# Mutating an antibody Fv against a PadR-family transcription regulator

Target, a PadR N-terminal domain-containing protein: MGAKISSDLIRGHTDTIVLAILKEGDSYGYEIYKKIIEKSEGQYELKEATLYSSFRRLEQEGCVTSYWGSETQGGRRKYYSMTASGETLYKRNRDDWEFTKEVIDKLL

Starting Fv: VH: EVQLVQSGAEVKKPGASVKVSCKASGYTFTSYAIHWVRQAPGQGLEWIGGIGPMLEEIYYRRKFQGRVTMTADTSTSTVYMELSSLRSEDTAVYYCARVLSDSLRHGWILAYWGQGTLVTVSS VL: DVQVTQSPSSLSASVGDRVTITCRSSQSLTRSNGLNSLSWYLHKPGKAPQLLIYDASTRASGVPDRFSGSGSGTDFTLTISSLQPEDFATYYCLQFKNETLTFGQGTKVEIK

Binder residues carry HC (heavy chain) or LC (light chain), and unprefixed residues belong to the target. Numbering is sequential along each chain.

The site combined a helical face, including Y30, Y33, E48 and Y52, with the loop at E45 to K47 and a strand around R76. Initially, CDR-H2 lay against Y52 and the strand, CDR-H3 and CDR-L1 met Y30, Y33 and E45, and CDR-L3 reached R77. All structures and binding changes were computed from modelled interfaces rather than measured.

## HC S103R and LC E99Y

This mutant ranked far worse than the start. HC S103 had only grazed E48, while LC E99 had formed a salt bridge with R77. Losing that charge pair may have hurt, but no reliable pose emerged, and neither mutation was tested alone.

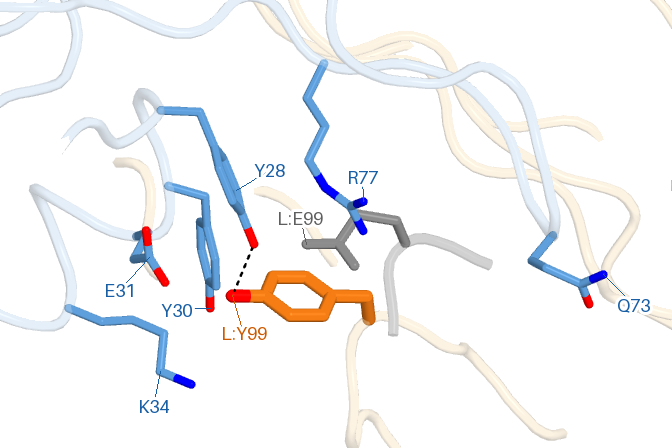
LC E99Y near Y30, K34 and R77, with the old side chain gray, the new one orange and target residues blue. Only one of the repeated predictions is pictured each time, with dashes for its possible hydrogen bonds; the discussion ignores those that don't recur across predictions.

## HC S103Y

Tyrosine here was predicted to bind more weakly than the starting serine. It packed against E48, hydrogen-bonded to it through the backbone and added a hydrogen bond to Y52. These extra contacts did not explain the loss.

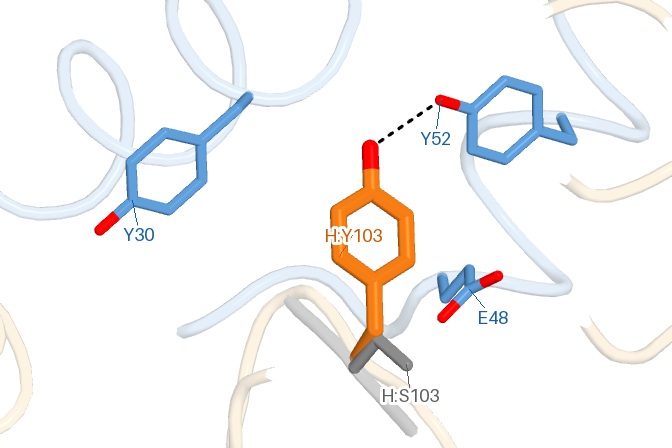
HC S103Y with Y30, E48 and Y52.

## HC M54N

The ranking hardly moved, and the start remained the running best. Methionine had rested against Y52 and R56, which the shorter, polar asparagine only brushed. That packing apparently contributed little in this pose.

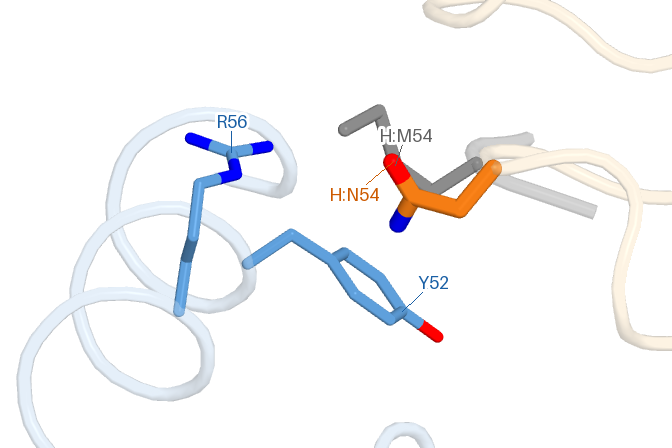
HC M54N beside Y52 and R56.

## HC Y59R and HC L104I

Together these gave a predicted loss. HC R59 replaced a loosely contacting tyrosine and hydrogen-bonded to the Q73 and G74 backbones, but brought positive charge near R77. HC I104 kept leucine's packing against Y30 and Y33 but lost E48. Either repulsion or the altered branching could have been responsible.

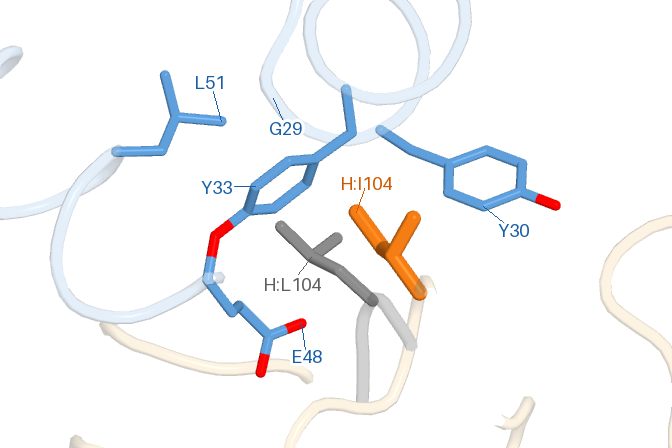
HC L104I among Y30, Y33, E48 and L51.

## HC Y59E and LC E99S

The mutant was predicted to bind far more weakly, and it could not be placed reliably. HC Y59 had skimmed G74, G75 and R77. Serine could not preserve the salt bridge from LC E99 to R77, a plausible cost that the new glutamate apparently did not offset.

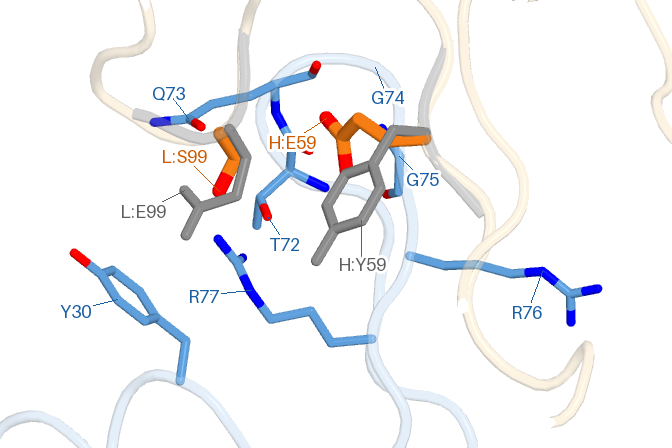
LC E99S and HC Y59E laid onto the earlier pose, near G74, G75 and R77.

## HC E56D and LC N33H

This pair ranked worse than the start. The shorter HC D56 retained contact with K78 and Y80 but no longer packed against Y52. LC H33 exchanged hydrogen bonds to Y33 and E45 for packing against I37. Hydrogen bonds from HC Y60 to G74 and LC R31 to Y30 also disappeared, suggesting a cost spread across the interface.

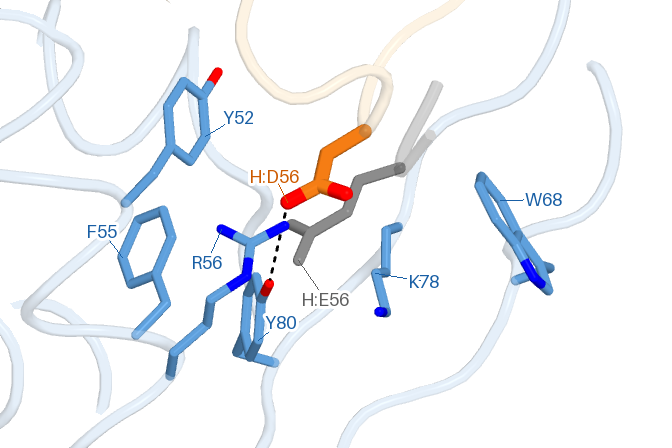
HC E56D with Y52, K78 and Y80.

## HC G52M

A predicted gain made this mutant the running best. Glycine had made no stable contact, and methionine only grazed E48, but the pose shifted. HC M54 now packed against E48 and A49, and HC L55 against G29, although hydrogen bonds to Y80 and from LC N33 to Y33 were lost. The benefit was probably indirect, through a reseating of CDR-H2.

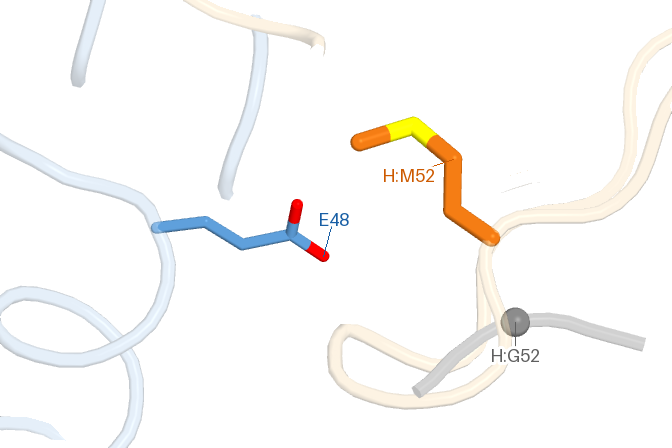
HC G52M beside E48.

## HC D102I and HC L104K

The predicted loss was large, with no dependable pose. HC D102 had packed against K47 and hydrogen-bonded to the E48 backbone, a bond that an isoleucine side chain cannot make. HC L104 had nestled against Y30 and Y33, where burying a lysine's charge could be costly. Their separate effects remained unknown.

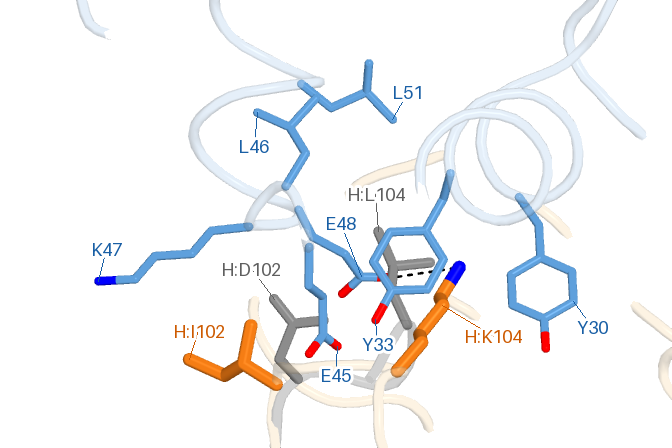
HC L104K and HC D102I with Y30, Y33, K47 and E48.

## HC L104Y and HC R105D

This mutant ranked worse than the running best. HC Y104 extended leucine's packing to G29 and L51, while HC L55 lost G29 and HC E56 lost K78. HC D105 hydrogen-bonded to Y33 but replaced a salt bridge to E45 with a like-charge approach. The larger ring may have crowded CDR-H2, though its effect was not isolated.

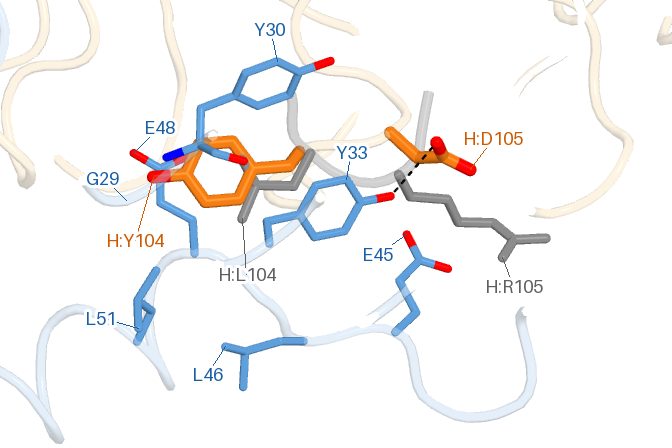
HC L104Y and HC R105D near G29, Y30, Y33 and E45.

## HC M52F

Weaker binding was predicted, so methionine stayed. Both side chains made only glancing contact with E48, but with phenylalanine, HC L55 lost its packing against G29, Y52 and F55. Flexible methionine seemed to position the loop better than either glycine or a rigid ring.

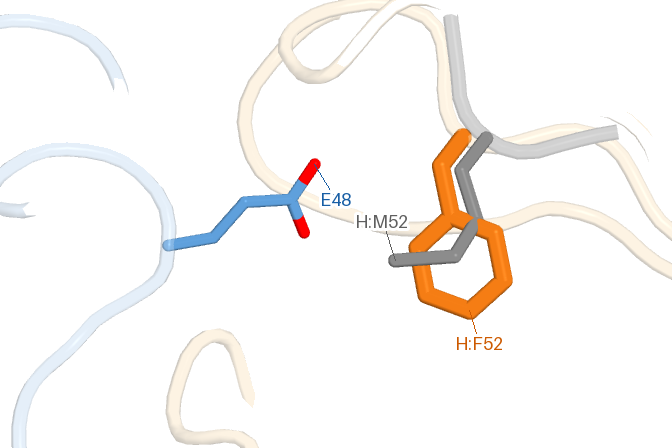
HC M52F beside E48.

## HC R105D and LC N33Y

The pair was predicted to bind more tightly and joined HC G52M in the running best. LC N33 had touched I37 and hydrogen-bonded to E45, whereas tyrosine spread across I37, E38, E41 and G42. HC D105 gave up the E45 salt bridge but hydrogen-bonded to Y33 through both side chain and backbone. The backbones of HC M54 and HC L55 also gained bonds to E48.

Broader packing and new hydrogen bonds may have outweighed repulsion from E45. Since HC R105D had also appeared in a predicted loss, it could not be credited alone.

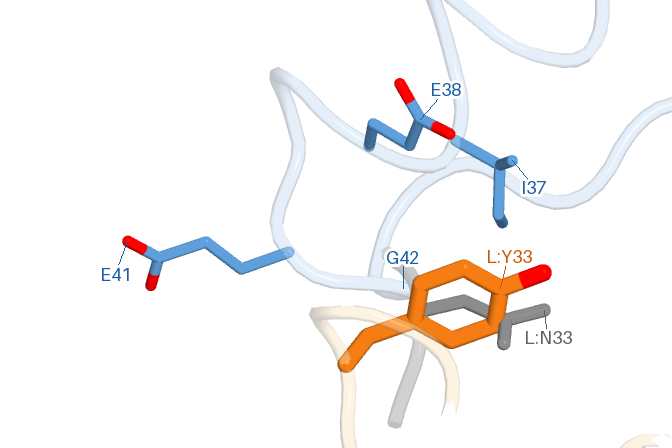
LC N33Y with I37, E38, E41 and G42, the old binder laid onto the new pose.

## HC P53L and HC S103Y

This mutant ranked better, and both mutations were carried forward. Proline had scarcely touched E48 and lacks a backbone NH, while leucine made a backbone hydrogen bond to it. HC Y103 traded serine's hydrogen bond to E45 for packing along E45, L46 and K47, and HC L104 gained L46.

HC S103Y alone had ranked worse when it faced E48 and Y52. The shifted pose may have suited it better, or HC P53L may have supplied the gain.

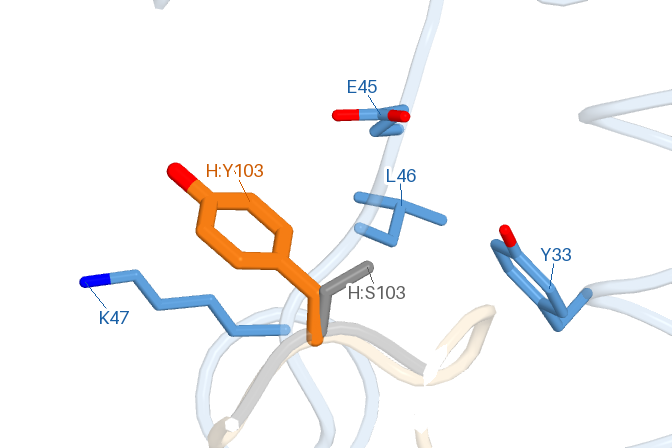
HC S103Y with Y33, E45, L46 and K47.

## HC S31D and HC Y103F

Predicted binding was essentially unchanged, and neither mutation was kept. HC D31, like serine, stayed at the fringe near E48. HC F103 retained packing against E45 and K47, though not L46, suggesting that the tyrosine hydroxyl mattered little.

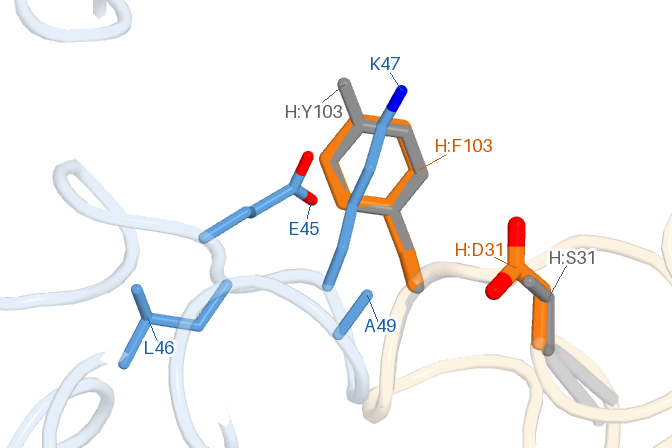
HC Y103F and HC S31D with E45, L46, K47 and A49.

## HC A33S and HC D102N

This pair ranked about level with the running best, which stood. HC S33 merely brushed E48, as alanine had. HC N102 lost the salt bridge to K47 but preserved the packing there and the backbone bond to E48, so the charge appeared dispensable.

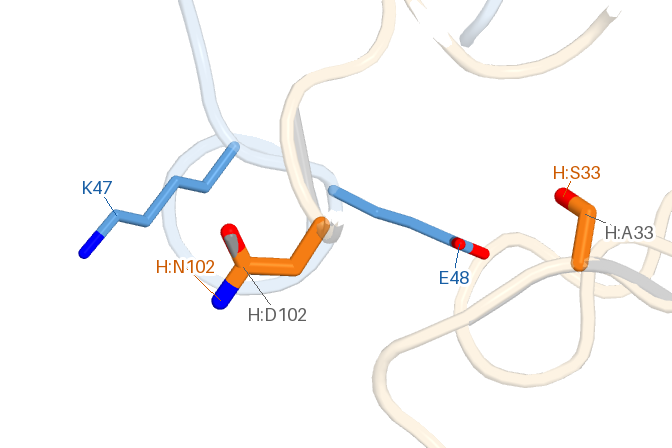
HC D102N and HC A33S near K47 and E48.

## The final design and what the target favored

The overall best design: VH: EVQLVQSGAEVKKPGASVKVSCKASGYTFTSYAIHWVRQAPGQGLEWIGGIMLMLEEIYYRRKFQGRVTMTADTSTSTVYMELSSLRSEDTAVYYCARVLSDYLDHGWILAYWGQGTLVTVSS VL: DVQVTQSPSSLSASVGDRVTITCRSSQSLTRSYGLNSLSWYLHKPGKAPQLLIYDASTRASGVPDRFSGSGSGTDFTLTISSLQPEDFATYYCLQFKNETLTFGQGTKVEIK

It carried HC G52M, HC P53L, HC S103Y, HC R105D and LC N33Y, and ranked far better than the start, with a confidently predicted interface.

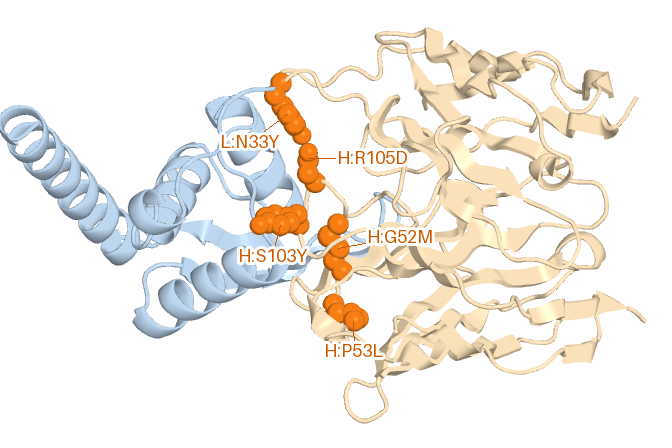
The final complex, with the target pale blue, the binder pale orange and side chains that differ from the start as orange spheres.

The predictions favored a hydrophobic CDR-H2, with methionine at HC 52, backbone groups at HC 53 to 55 bonding to E48, and HC L55 against G29, L51, Y52 and F55. HC I58 and HC Y60 paired with the backbones of R76 and G74. In CDR-H3, the preferred pattern was aspartate or asparagine at HC 102, an aromatic ring at HC 103 alongside HC L53, and leucine at HC 104 against Y30 and Y33. HC D105 bonding to Y33 was favored in combination with LC Y33 lying over I37, while the acidic LC E99 paired with K34 and R77.

The predictions argued against phenylalanine at HC 52 and against bulk at HC 103 in the starting pose. They also discouraged replacing HC Y59, HC L104 or LC E99, although that evidence came entirely from double mutants.